The binder covers a largely helical face of a DinB family protein from Bacteroidota, along with the loops that border it. This surface mixes hydrophobic side chains with histidines and charged residues, and the 81-residue minibinder meets it with its second and third helices and the loop between them.

Target sequence: MKIYCQENLNEIKKVLIQLTNDQYAYPSTTLFGATIGQHVRHILEFYQSVFNGLKTKVINYDNRERNLLIETDSAYAIQIIDLINSQLALNIPDESLVLEGNFCAEEGKEMTIQTSFLRELAYCLEHSIHHQALIKVGLLDVNCISYIDETFGLAPATIRYRKICAQ

Starting binder: QGESSEEALEEVLEEARETAESKDLSREKKIEIIKVALAYLANQIERAEDEDGPGFGFGFSDDATDAIDILFQMLKKLKKQ

In silico complex, binder last:
């Protein structure tokens, strides 16, 4: 699990190294004004929530610290990726955690469920792939689609399926 | 309408394929129409995430991300002409 998260984050890092901050923070019309940086911030703050949750034994993605510098400064986002990769490289075994949050549109409907460290990392990876599909749309609007390969923003199952069909 | 998300995705892709293969539309018009389809799918994915919240209720779909890529590849091909 941790290696797949690192590989996915490194694919994001490769894109960020090539972007200017104007491209990174460009309001994409195809994304209804959302920016590449906003999607990257979502990805990285979910990982931060998991690692912070190891200390408290509680993960709450709704209460995550939001740092707008992550979404406006691509060099800063790269520093956060490097930090998360270092945390993923630690030999941390799976452990029981509590996921806390409000899954309703109404306020005041907080609940808790049982989860684990590796289960939440798997969620971070899937969440990242979703946002990468949208990042790819943002790259189209800034004419930077050459910064990604053909597998960027695709689920592993889709990549495997396409390999079978390409034979 | 009551269509499943899979039925909605397939309808969008079918219309995009017809647009891409049209002999009556200019390259620029094809690009415009397929970009609208791409924006529609991107919005559907973002709305599904919002409805379930940013946490556990995340509405990720391999079919939706694959559809985004299919439309993206159509646009990439049209821009090379």
């Amino acid at each position: 699990m941790k290696i797949y998260c690192q590989e996915n984050l490194n694919e994001i890092k490769k894109v960020l190294i090539q972007l200017t901050n104007d491209q990174y923070a460009y309001p994409s019309t195809t994304l209804f004004g959302a920016t590449i940086g906003q999607h990257v911030r979502h990805i990285l703050e979910f990982y931060q929530s998991v690692f912070n949750g190891l200390k408290t034994k509680v993960i709450n993605y709704d209460n995550r610290e939001r740092n707008l510098l992550i979404e406006t400064d691509s060099a800063y986002a790269i520093q956060i990726i490097d930090l998360i990769n270092s945390q993923l490289a630690l030999n941390i075994p799976d452990e029981s955690l509590v996921l806390e949050g409000n899954f309703c549109a109404e306020e005041g409907k907080e609940m808790t469920i049982q989860t684990s460290f590796l289960r939440e990392l798997a969620y971070c990876l899937e969440h990242s792939i979703h946002h990468q599909a949208l990042i790819k749309v943002g790259l189209l609007d800034v004419n930077c689609i050459s910064y990604i390969d053909e597998t960027f923003g695709l689920a592993p199952a889709t990549i495997r399926y396409r390999k079978i069909c390409a034979q | 309408q009551g269509e499943s998300s899979e039925e909605a995705l397939e309808e969008v892709l079918e219309e995009a394929r017809e647009t891409a293969e049209s002999k009556d539309l200019s390259r620029e018009k094809k690009i415009e129409i397929i970009k609208v389809a791409l924006a529609y799918l991107a919005n559907q994915i973002e709305r599904a995430e919002d409805e379930d919240g940013p946490g556990f209720g995340f509405g990720f779909s391999d079919d939706a991300t694959d559809a985004i890529d299919i439309l993206f590849q159509m646009l990439k091909k049209l821009k090379k002409q």

Every structure and binding effect here is computed by a predictive model, not measured. Each mutant is built on the best design so far, called the reference, and compared with it.

## Mutant 1: L38M+F72G+Q73N

In the starting binder, L38 on helix 2 rests against the target's T30 and V137. On helix 3, F72 lies against the target's K136, I145 and I148, and Q73 hydrogen-bonds to its E150.

The mutant ranks far lower and is dropped. The model cannot place it with confidence, so there are no new contacts to read. Glycine removes a large hydrophobic side chain and tends to weaken helices, making F72G a plausible culprit, but the other mutations may contribute.

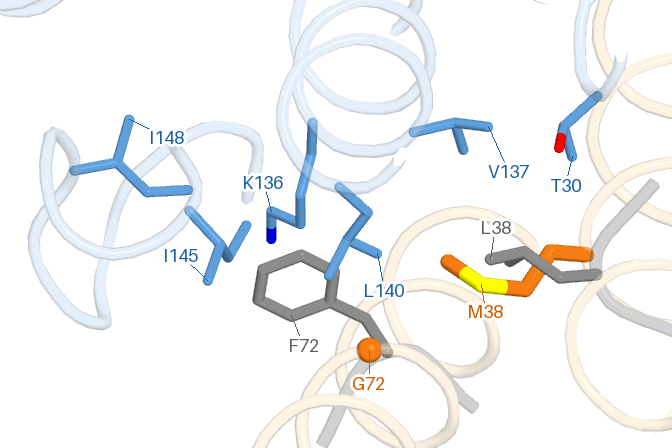
L38M and F72G near target T30, K136, V137, I145 and I148, with old side chains in gray, new ones in orange and target residues in blue. These views use one predicted model apiece and draw its polar contacts as dashes; the discussion ignores those that don't recur across predictions.

## Mutant 2: G55E+F56W+D66E

In the binder's loop, G55 only grazes the target's F46, D62 and Y123, while F56 sits against its L99 and F103. Binder D66, on helix 3, contacts target T158 and forms a salt bridge with R162.

The combination is predicted to be tolerated, with no real gain, and the reference stays. E55 remains peripheral, W56 keeps the same hydrophobic partners, and E66 retains T158 but loses the salt bridge. That bridge may be dispensable, unless another change offsets its loss.

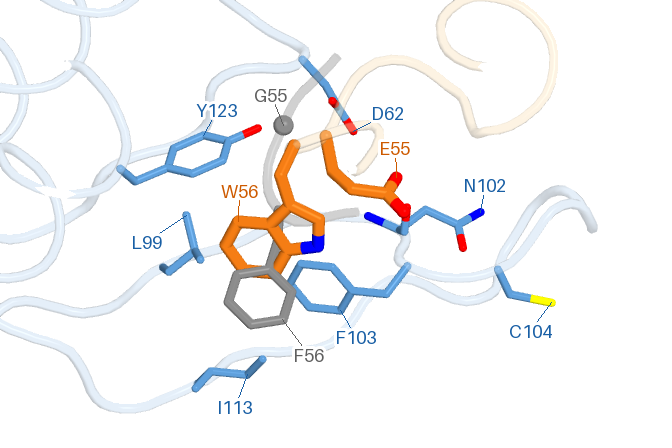
F56W and G55E with target D62, L99, F103 and Y123.

## Mutant 3: L38V+E46L+G55S

Binder L38 contacts target T30 and V137, E46 on the same helix leans on target L134, and G55 makes only glancing contact.

Predicted affinity is lower, so these mutations are discarded. V38 and L46 keep their predecessors' partners, while S55 reaches target F46 and makes a backbone hydrogen bond to target D62. The binder's E51 and D52 also gain polar contacts with target H42 and R41. These additions do not explain the decline, and show that more contacts need not mean a better design.

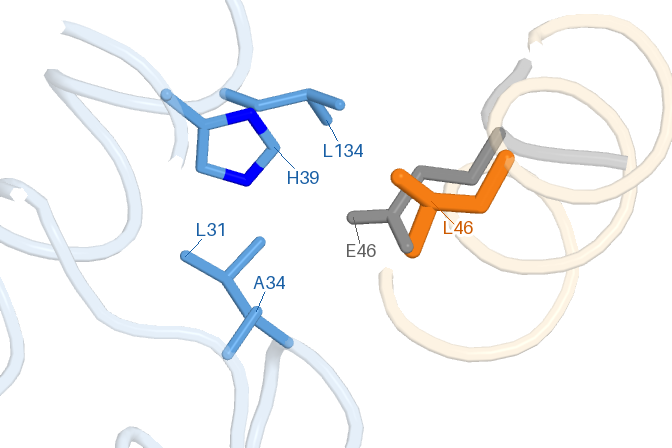
E46L with target L31, A34, H39 and L134.

## Mutant 4: L75I

L75, on the binder's helix 3, lies against target L140.

This mutant ranks higher and becomes the reference. I75 still contacts L140, and elsewhere binder K35 now meets L140 too, while binder P54 reaches target F103. Isoleucine keeps the hydrophobic character but branches closer to the backbone, which may let the helices settle better around L140.

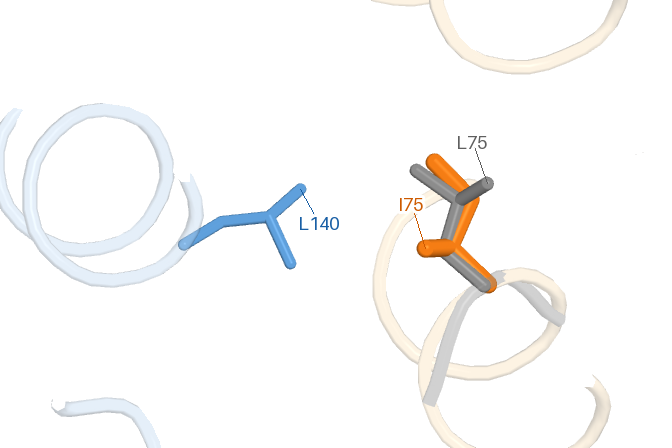
L75I beside target L140.

## Mutant 5: F58R

The binder's loop residue F58 makes only marginal contact with target E126.

The mutation is predicted to improve binding and is carried forward alongside L75I. R58 lies along E126 and forms a salt bridge with it, so the likely benefit is that a charged partner suits this acid better than an aromatic ring. The gain comes despite the nearby positive charge of target R119, and despite binder L38 easing away from T30 and V137 and binder D66 losing its bridge to R162.

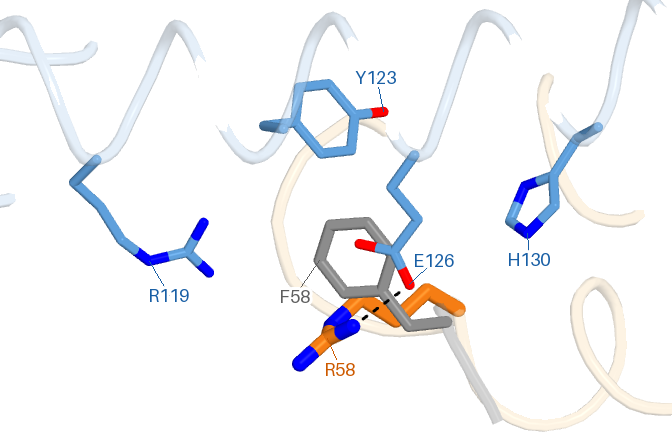
F58R with target R119, Y123, E126 and H130.

## Mutant 6: A42I+F56M+F72T

Binder A42, on helix 2, just brushes target T30, L31 and L134. F56 has no consistent partner in the current reference, and F72 still covers target K136, I145 and I148.

The set is predicted to be damaging and is not kept. The binder shifts position, with I42 meeting target F32, L134 and V137, and M56 reaching target Q38, H39 and H42. T72 keeps only K136, and binder K35 and A39 lose hydrophobic contacts, although L38 and D66 recover their earlier ones. Uncovering the target's isoleucines could be the cost, as could wedging a larger residue in at 42.

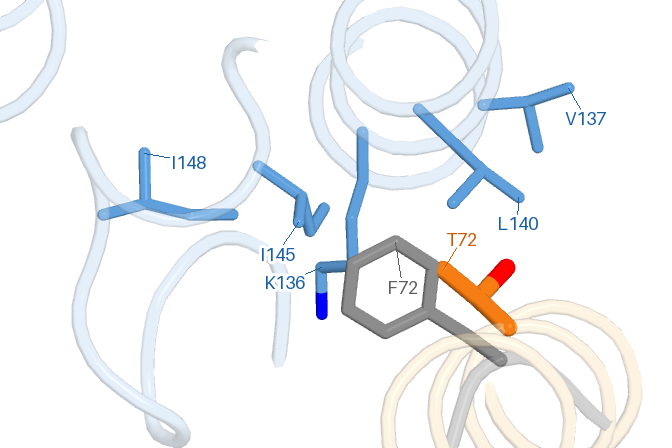
F72T with target K136, V137, L140, I145 and I148.

## Mutant 7: P54M

P54, in the binder's loop, nestles against target Y61, F103 and Y123.

Predicted affinity is essentially unchanged, and proline stays. M54 keeps Y61 and F103 and trades Y123 for L99, which looks like an even exchange within a hydrophobic patch.

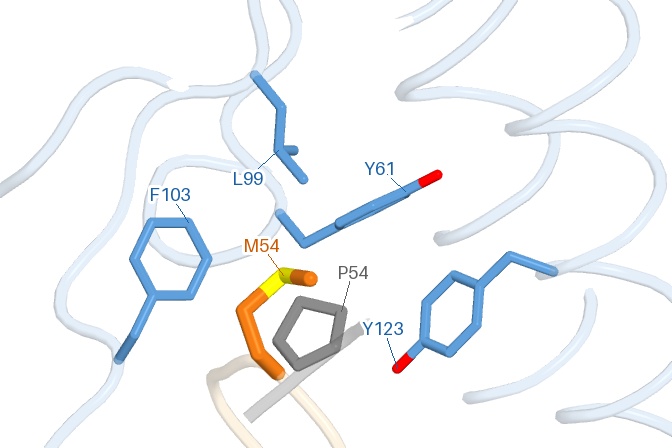
P54M among target Y61, L99, F103 and Y123.

## Mutant 8: A39K+E49A+F72G

On the binder's helix 2, A39 sits against target T30 and F32, and E49 hydrogen-bonds to target H130. F72 spans target K136, I145 and I148.

These mutations are predicted to impair binding severely, leaving the reference in place. K39 keeps the same neighbors, but A49 loses the hydrogen bond and G72 has no lasting contact. Binder Q73 and K76 also let go of target E150. Removing the phenylalanine probably loosens this end of helix 3, though its effect cannot be separated from the other two.

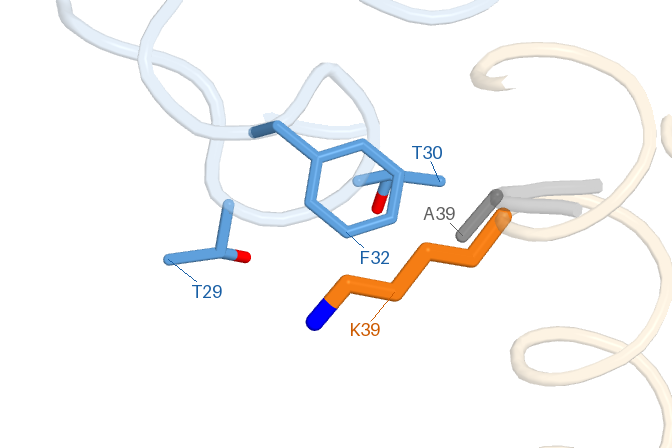
A39K beside target T29, T30 and F32.

## Mutant 9: K35Y+L38K+A39W

All three positions are on the binder's helix 2. K35 touches target L140 and pairs with D141, L38 lies loosely near target T30, V137 and L140, and A39 faces target T30 and F32.

The mutant ranks far below the reference and is set aside. No reliable binding arrangement emerges. On chemical grounds, it removes a salt bridge, puts a charge near hydrophobic residues and adds a bulky ring where a methyl group sat, and any of these could be responsible.

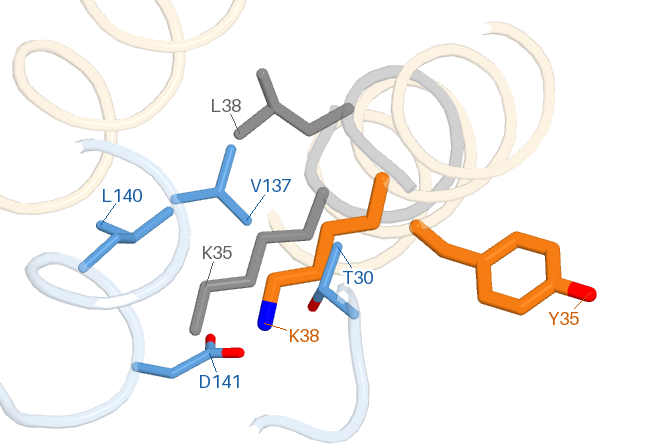
L38K and K35Y with target T30, V137, L140 and D141.

## Mutant 10: D62G

The binder's D62, early in helix 3, hydrogen-bonds to target H130 but also sits near the like charge of target E126.

Predicted affinity falls, so the aspartate is retained. G62 hardly reaches H130, and binder E49 also loses its hydrogen bond to that histidine, resting against target H131 instead. Those bonds, perhaps together with helix stability, seem to be worth more than relief from the repulsion.

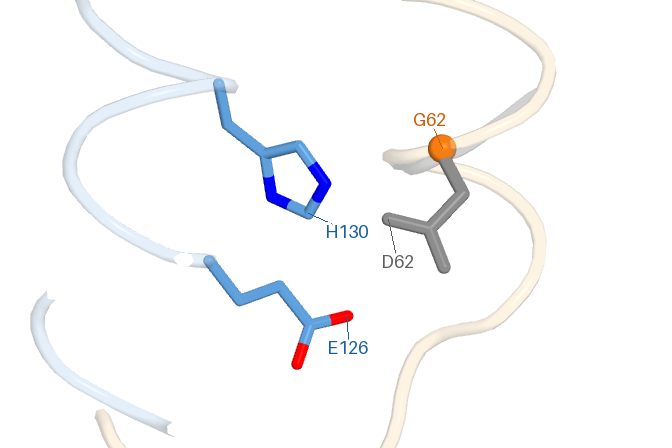
D62G with target E126 and H130.

## Mutant 11: L38I

Binder L38 has only light contact with target T30, V137 and L140.

The swap is predicted to be very damaging, and leucine stays. I38 actually sits more closely against T30 and V137, while binder F72 loses target I148. These small changes hardly explain so large a drop. Leucine's shape may matter for how the binder's helices fit together, which would agree with the lower ranking of the combinations carrying methionine, valine or lysine here.

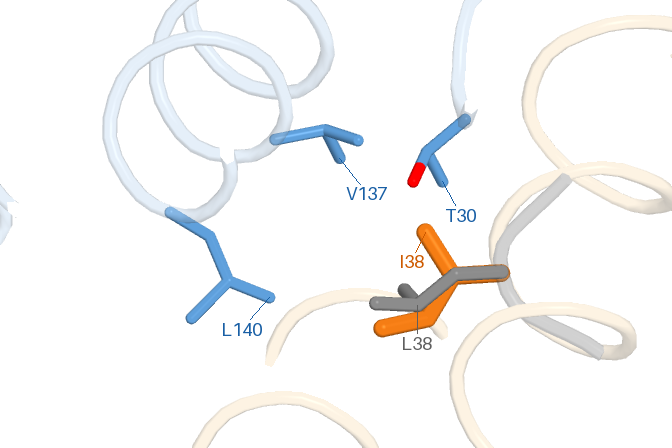
L38I with target T30, V137 and L140.

## Mutant 12: R58Y+I68Q+K79E

Binder R58 forms the salt bridge with target E126. On helix 3, I68 rests on target A133, and K79 skims target L140 and N143.

This combination ranks much lower and is not adopted. The model finds no dependable placement for it. Losing the salt bridge and making a hydrophobic contact polar are both plausible causes, and the charge reversal at 79 cannot be ruled out.

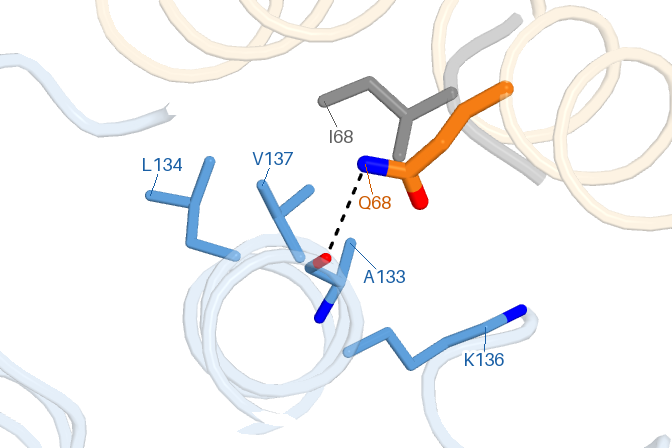
I68Q near target A133, L134, K136 and V137.

## Mutant 13: P54I

The binder's P54 again starts out against target Y61, F103 and Y123.

Isoleucine is predicted to be tolerated but brings no advantage, so the reference is unchanged. I54 contacts L99 and F103, and its backbone hydrogen-bonds to Y123. Taken with P54M, this suggests that the patch accepts several hydrophobic shapes.

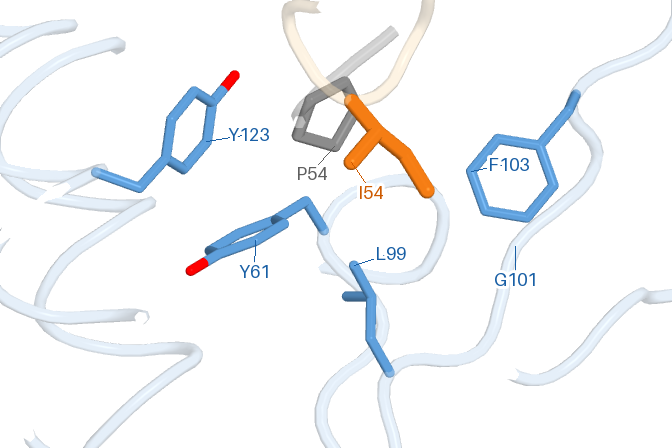
P54I among target Y61, L99, F103 and Y123.

## Mutant 14: D69Y

D69, in the middle of the binder's helix 3, forms salt bridges with target K136 and R162 and touches L154.

Predicted affinity is far lower, and the mutation is discarded. Y69 keeps the L154 contact but neither bridge. Since nothing else is mutated, this is good evidence that the basic site favors a compact acid, although tyrosine's bulk may add to the penalty.

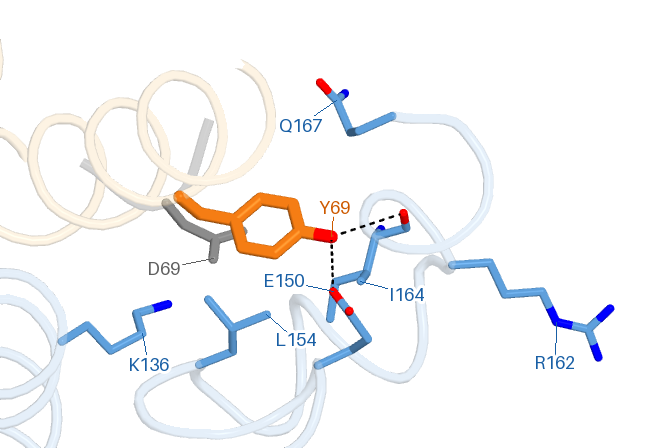
D69Y with target K136, E150, L154 and R162.

## Mutant 15: I45L+G53P+G55Q

Binder I45, on helix 2, contacts target L134, while the loop glycines G53 and G55 only skirt target Y123.

Together these mutations are predicted to be advantageous, and the mutant becomes the reference. L45 reaches H130 as well as L134, P53 has no persistent target contact, and Q55 brushes target R119. Binder L38 regains T30 and V137, and binder F56 settles against R119. Leucine may fit better, and replacing the glycines may stiffen the loop, but no single mutation can be credited.

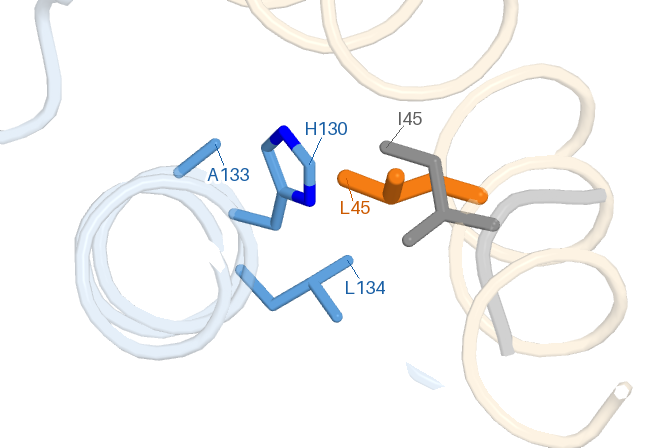
I45L with target H130, A133 and L134.

## What the target wants

The best design overall carries I45L+G53P+G55Q+F58R+L75I. It ranks far higher than the starting binder, and its interface is predicted with confidence.

Final binder: QGESSEEALEEVLEEARETAESKDLSREKKIEIIKVALAYLANQLERAEDEDPPQFGRGFSDDATDAIDILFQMIKKLKKQ

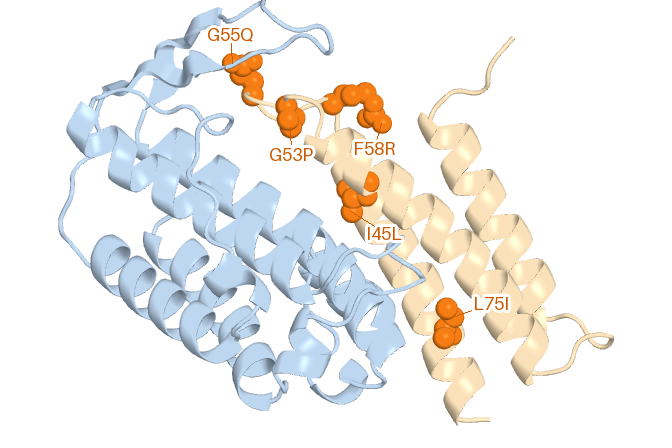
The final complex, with the target in pale blue, the binder in pale orange and side chains that differ from the start as orange spheres.

The predictions favor a hydrophobic contact surface on the binder's two helices: leucine at 38 against target T30 and V137, isoleucine at 75 against L140, and phenylalanine at 72 over I145 and I148. Binder A39, L45 and I68 complete it. The cases for 38 and 75 rest on single mutations, whereas the others were changed only in combinations.

Among polar positions, the predictions favor aspartate at binder 69 between target K136 and R162, and a hydrogen-bonding residue at binder 62 for target H130, which binder E49 also engages. Binder K35 pairs with target D141, and binder Q73 and K76 with target E150. Arginine is preferred over phenylalanine at 58, although its bridge to E126 is not among the final model's contacts. Position 54 is more forgiving, accepting proline, methionine or isoleucine near target F103.

The changes to avoid, by these predictions, are replacing the acid at 69 with an aromatic ring, stripping the side chain from 62 and probably shrinking F72. Similar side chains are not interchangeable either, since leucine to isoleucine raises predicted affinity at 75 and sharply lowers it at 38.